Interviewer: The target is the class 2 lysyl-tRNA synthetase from Ectothiorhodospira, possibly just one domain of it.

Its sequence is: MDKSRLYRHAKELRQQSTDAENLLWYHLRGRRMWGLKFRRQKVIGPYIVDFVCIEAGLIIEADGGQHADRCLRDSERSAFLEQRGFEVLRFWNHEILLETECVLRQIWEVLDRRG

The starting nanobody is: QVQLVESGGGLVQAGGSLRLSCAASGFTVSNYLMAWYRQAPGKEREWVAAIGPSGGSTKYADSVKGRFTISRDNAKNTVYLQMNSLKPEDTAVYYCYVIMALDYWGQGTQVTVSA

Designer: All structures and effects on binding here are a model's predictions, presumably reasonable guesses, and none is measured.

Interviewer: Numbering each chain sequentially, what does S57V in the nanobody's CDR2 do?

Designer: It gives a large predicted loss. S57 hydrogen-bonds to the target's D112 through both backbone and side chain, and the variant has no reliably placed complex. Valine lacks a hydroxyl, so it probably makes a poor neighbor for that carboxylate.

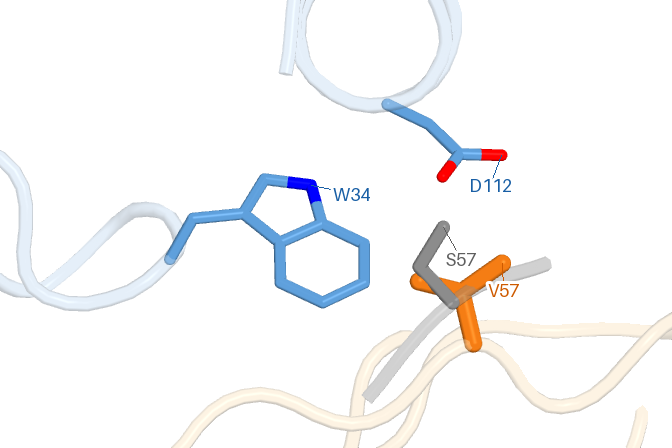
S57V near the target's W34 and D112, with the old side chain gray, the new one orange and target residues blue. The close-ups each come from a single predicted structure, whose polar contacts are dashed; the discussion ignores those that don't recur across predictions.

Interviewer: What about M100L with A101D, in CDR3?

Designer: Predicted affinity falls sharply. M100 only grazes the target, while A101's backbone hydrogen-bonds to the target's H27. The new arrangement is uncertain. Aspartate might be repelled by the target's nearby E101, but either change could be responsible.

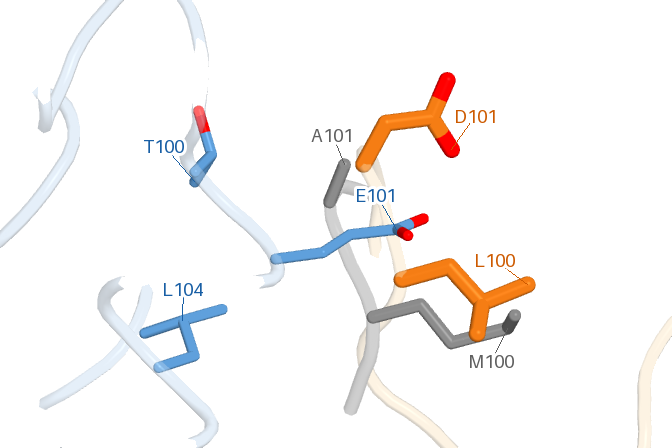
A101D and M100L beside the target's T100, E101 and L104.

Interviewer: Suppose we combine L33A in CDR1 with A101S and D103S in CDR3.

Designer: That is predicted to impair binding severely, leaving no dependable pose. The binder's L33 rests against the target's W34 and W108, while its D103 hydrogen-bonds to the target's Y26 and forms a salt bridge with R32. Giving up both hydrophobic bulk and a charge pair plausibly costs too much, though the changes can't be separated.

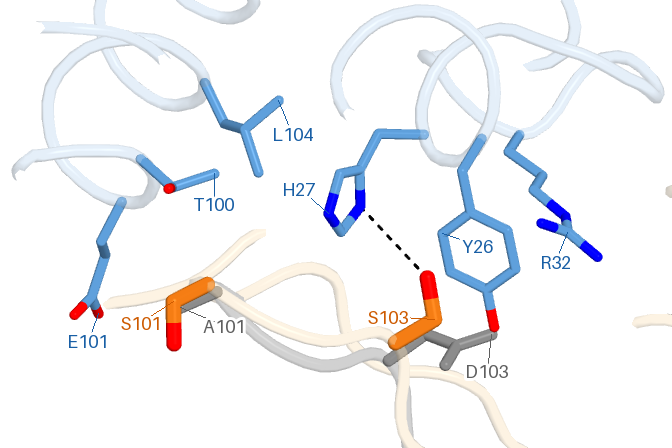
D103S and A101S among target residues including Y26, H27, R32 and E101.

Interviewer: How does A50S in CDR2 fare alongside M100K?

Designer: The pair brings a predicted gain and becomes the baseline. S50 lies against the target's W34, as alanine does. Where methionine makes only glancing contacts, K100 forms a salt bridge with the target's E101, and the binder's I99 also picks up the target's L104. The charge pair is an appealing explanation, but serine may contribute.

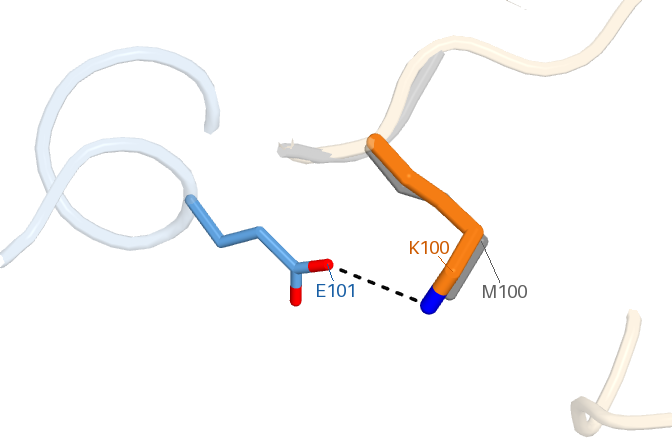
M100K beside the target's E101.

Interviewer: What if that lysine becomes leucine, K100L?

Designer: The predicted loss is large. Leucine merely brushes the target's H27, E101 and L104, and the salt bridge disappears. The binder's S57 and K59 also lose bonds to the target's D112, and its A101 loses one to E101, despite some added packing elsewhere. This suggests that position 100 benefits from a positive charge facing the glutamate.

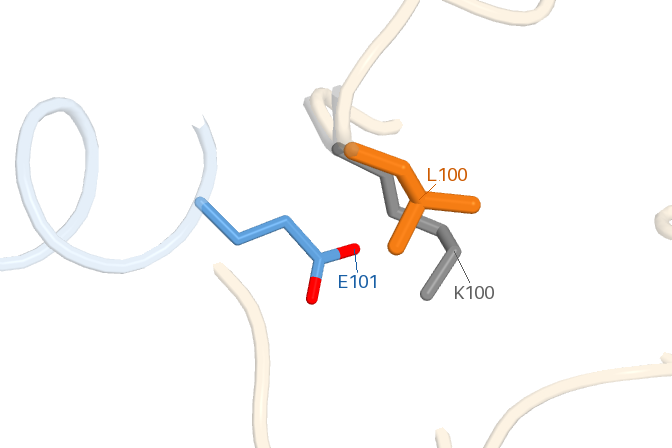
K100L next to the target's E101.

Interviewer: Back in CDR2, what happens with S57N?

Designer: Predicted affinity falls. Asparagine keeps a side-chain hydrogen bond to the target's D112 but loses serine's backbone bond. The binder's P53 also comes away from the target's W108, and its K59 loses the salt bridge to D112. The larger amide may shift the loop, so polarity alone seems insufficient.

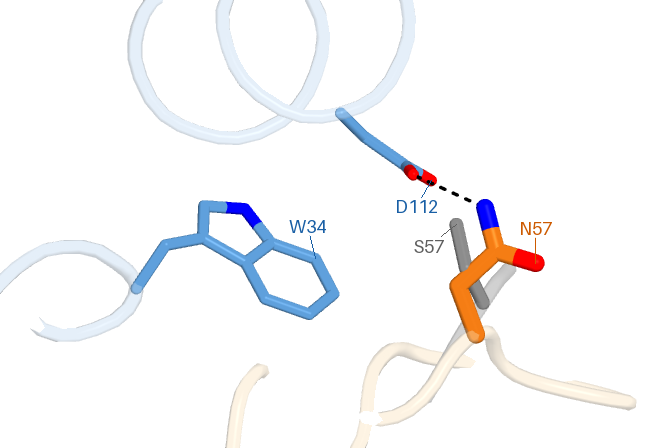
S57N with the target's W34 and D112.

Interviewer: And S57N together with Y97I and A101R in CDR3?

Designer: This variant is predicted to impair binding greatly, and it can't be positioned with confidence. In the baseline, the binder's Y97 lies against the target's R32, and its A101 nestles against the target's T100 and E101. Beyond asparagine's drawback, isoleucine removes an aromatic face and arginine may crowd alanine's spot.

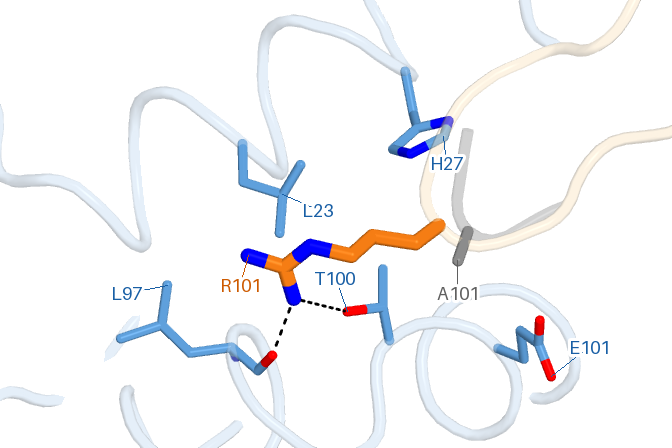
A101R amid the target's L23, H27, L97, T100 and E101.

Interviewer: Where does G52K in CDR2, paired with I99V in CDR3, leave us?

Designer: With a steep predicted loss and no trustworthy complex. G52 hardly reaches the target's W34, whereas I99 sits against the target's M33, L104 and W108. Valine may underfill that hydrophobic patch, or lysine may bring charge too close to the tryptophan.

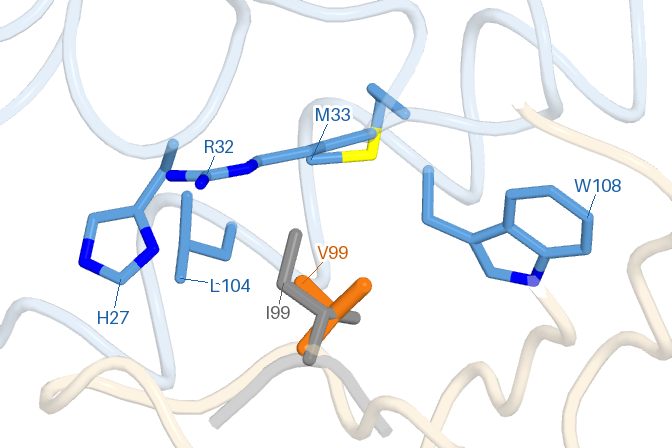
I99V facing the target's H27, R32, M33, L104 and W108.

Interviewer: Take P53Q in CDR2 with Y97Q and L102E in CDR3.

Designer: Predicted affinity drops a long way. The binder's P53 and Y97 lean on the target's W108 and R32 respectively, while its L102 only skims H27. No clear pose emerges afterward. Replacing two contacting rings with flexible polar chains probably weakens packing, though the added charge could also matter.

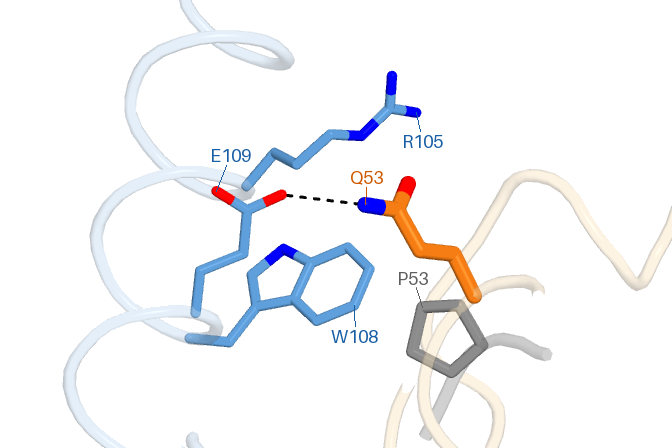
P53Q near the target's R105, W108 and E109.

Interviewer: What does I99M do on its own?

Designer: It is predicted to improve binding, so it joins the baseline. Methionine keeps isoleucine's contacts with the target's M33, L104 and W108 and adds H27 and R32. The binder's D103 also gains a backbone hydrogen bond to the target's Y26. A longer, flexible chain with no branch near the backbone seems to fit this patch better.

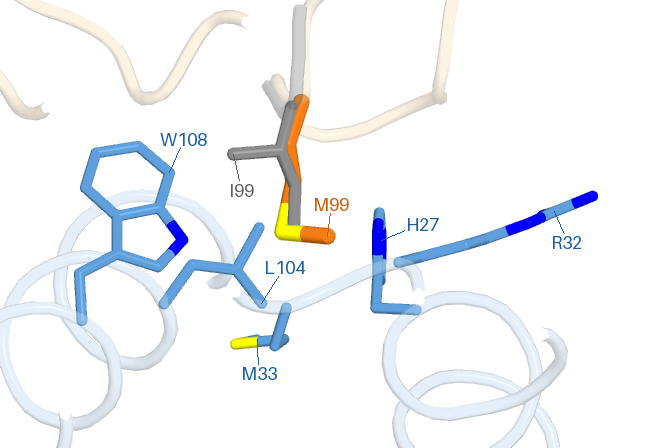
I99M against the target's H27, R32, M33, L104 and W108.

Interviewer: How about L33A with I51T in CDR2?

Designer: There is a heavy predicted loss, with the binding geometry unresolved. Alanine is probably too short to span the target's W34 and W108 as the binder's L33 does. I51 has little contact with the target, but threonine could disturb the nanobody's own packing, so I can't blame alanine alone.

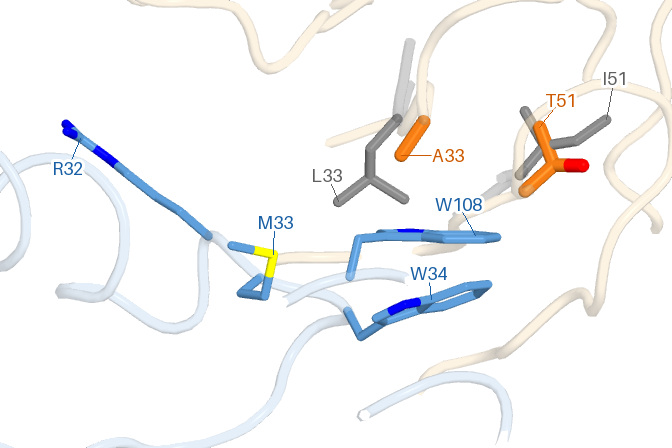
L33A and I51T near the target's R32, M33, W34 and W108.

Interviewer: What is the effect of A101Q?

Designer: Predicted affinity goes down. Glutamine retains the backbone hydrogen bonds to the target's H27 and E101. It trades alanine's packing on E101 for packing and a hydrogen bond with the target's T100. That new bond apparently doesn't compensate, perhaps because a small side chain sits more comfortably here.

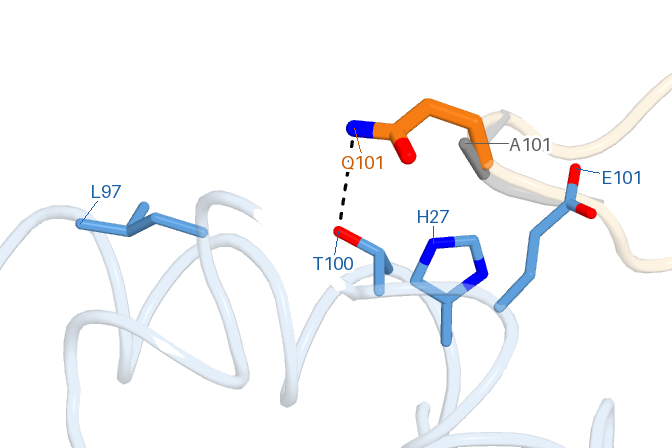
A101Q beside the target's H27, L97, T100 and E101.

Interviewer: Consider L33R, G52R and Y97L together.

Designer: They are predicted to impair binding substantially, and the nanobody's placement becomes unreliable. The binder's L33 and G52 both face the target's W34, so two arginines would concentrate bulk and charge at a hydrophobic surface. Leucine also removes the ring that meets the target's R32. Any of these could contribute.

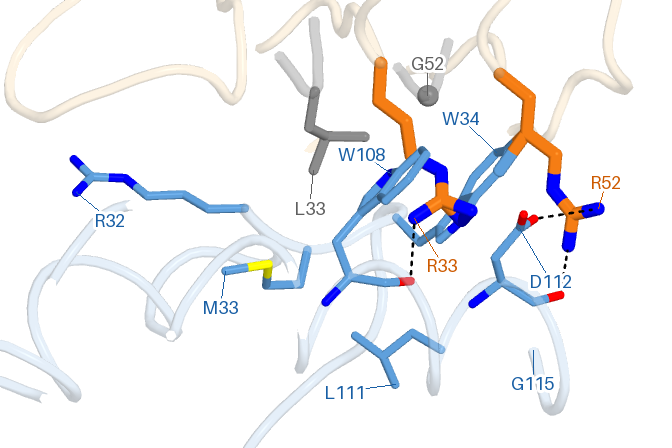
L33R and G52R near target residues including W34, W108 and D112.

Interviewer: What comes of M99Y?

Designer: A large predicted loss. Methionine fits among the target's H27, R32, M33, L104 and W108, while tyrosine yields no convincing complex. Its rigid ring is probably too bulky for a space that accommodates aliphatic chains.

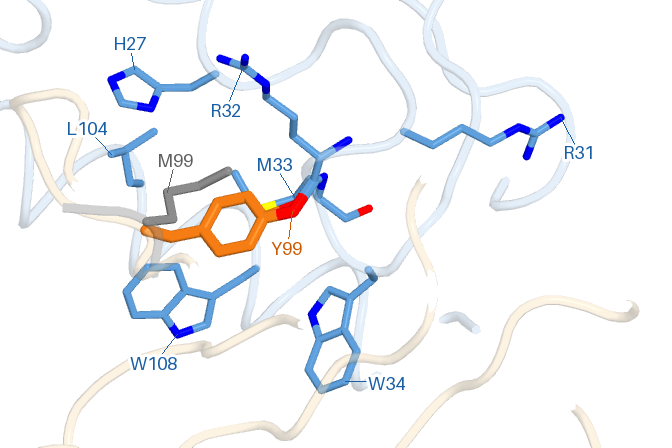
M99Y surrounded by target residues including H27, M33, L104 and W108.

Interviewer: And three neighboring changes, M99E, K100M and A101L?

Designer: Predicted affinity falls steeply. E99 hydrogen-bonds to the target's H27 and still touches W108, but loses R32, M33 and L104. M100 has a backbone bond to the target's H27 in place of lysine's salt bridge. L101 touches the target's T100 but gives up alanine's backbone bonds. Charge seems misplaced here, added at a hydrophobic patch and removed beside an acid, though no single cause is isolated.

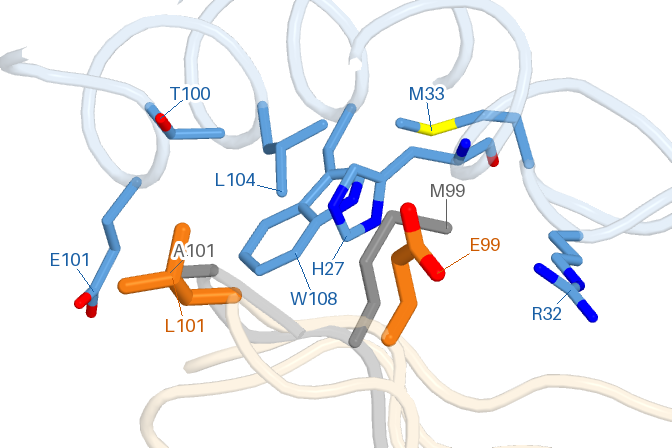
M99E and A101L with target residues including H27, T100, E101 and W108.

Interviewer: What about Y32V in CDR1, combined with G52L and M99L?

Designer: The result is a predicted gain, and all three carry forward. V32 keeps tyrosine's contact with the target's W108 but loses its hydrogen bond and packing with E101. L52 reaches the target's W34, W108 and D112, where glycine offers almost nothing. L99 keeps methionine's partners except the target's L104.

In the framework, Y37 gains hydrogen bonds to the target's backbone at G30 and R32, and W47 trades the target's W34 for R31. The binder's S57 and D103 each lose a backbone bond. Filling the space by the tryptophans may outweigh these losses, but the credit belongs to the combination.

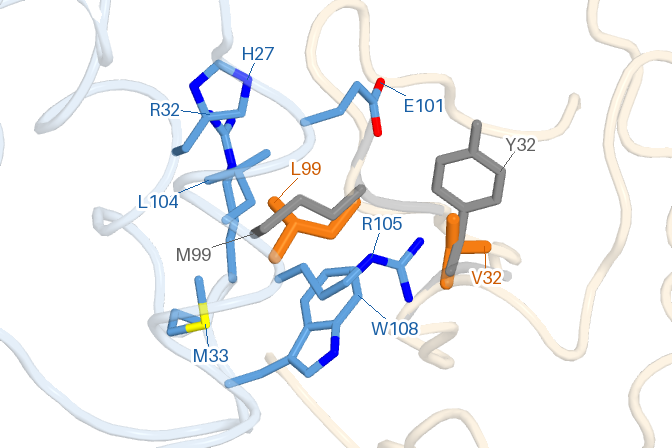
M99L and Y32V near target residues including H27, M33, E101 and W108.

Interviewer: Which design comes out best overall?

Designer: That one, with Y32V, A50S, G52L, I99L and M100K relative to the start. It shows a large predicted gain over the starting nanobody, and its interface is modelled with confidence.

Its sequence is: QVQLVESGGGLVQAGGSLRLSCAASGFTVSNVLMAWYRQAPGKEREWVASILPSGGSTKYADSVKGRFTISRDNAKNTVYLQMNSLKPEDTAVYYCYVLKALDYWGQGTQVTVSA

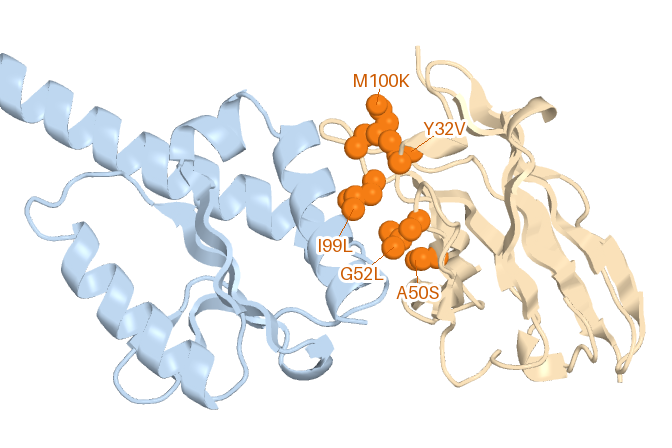
The whole final complex, with the target pale blue, the binder pale orange and side chains that differ from the start as orange spheres.

Interviewer: So what does this target want from a binder?

Designer: The predictions favor hydrophobic cover for the target's W34 and W108, supplied by the binder's V32, L33, L52 and P53. At binder position 99, they favor an aliphatic chain against the target's H27, R32, M33 and W108: methionine does better than isoleucine, and leucine serves in the best combination.

Around that core, they favor lysine at binder position 100 for the target's E101, serine at 57 for D112, and a small alanine at 101, whose backbone bonds to H27 and E101. The best design also keeps Y37 bonded to the target's loop backbone, Y97 against R32, D103 against Y26 and K59 paired with E55, though none is tested alone.

The changes to avoid are tyrosine at 99, leucine at 100, valine or asparagine at 57, and glutamine at 101. Shrinking L33, replacing P53 or Y97, and putting charge at 33, 52 or 99 also accompany predicted losses, but only in combinations, so those warnings are less certain.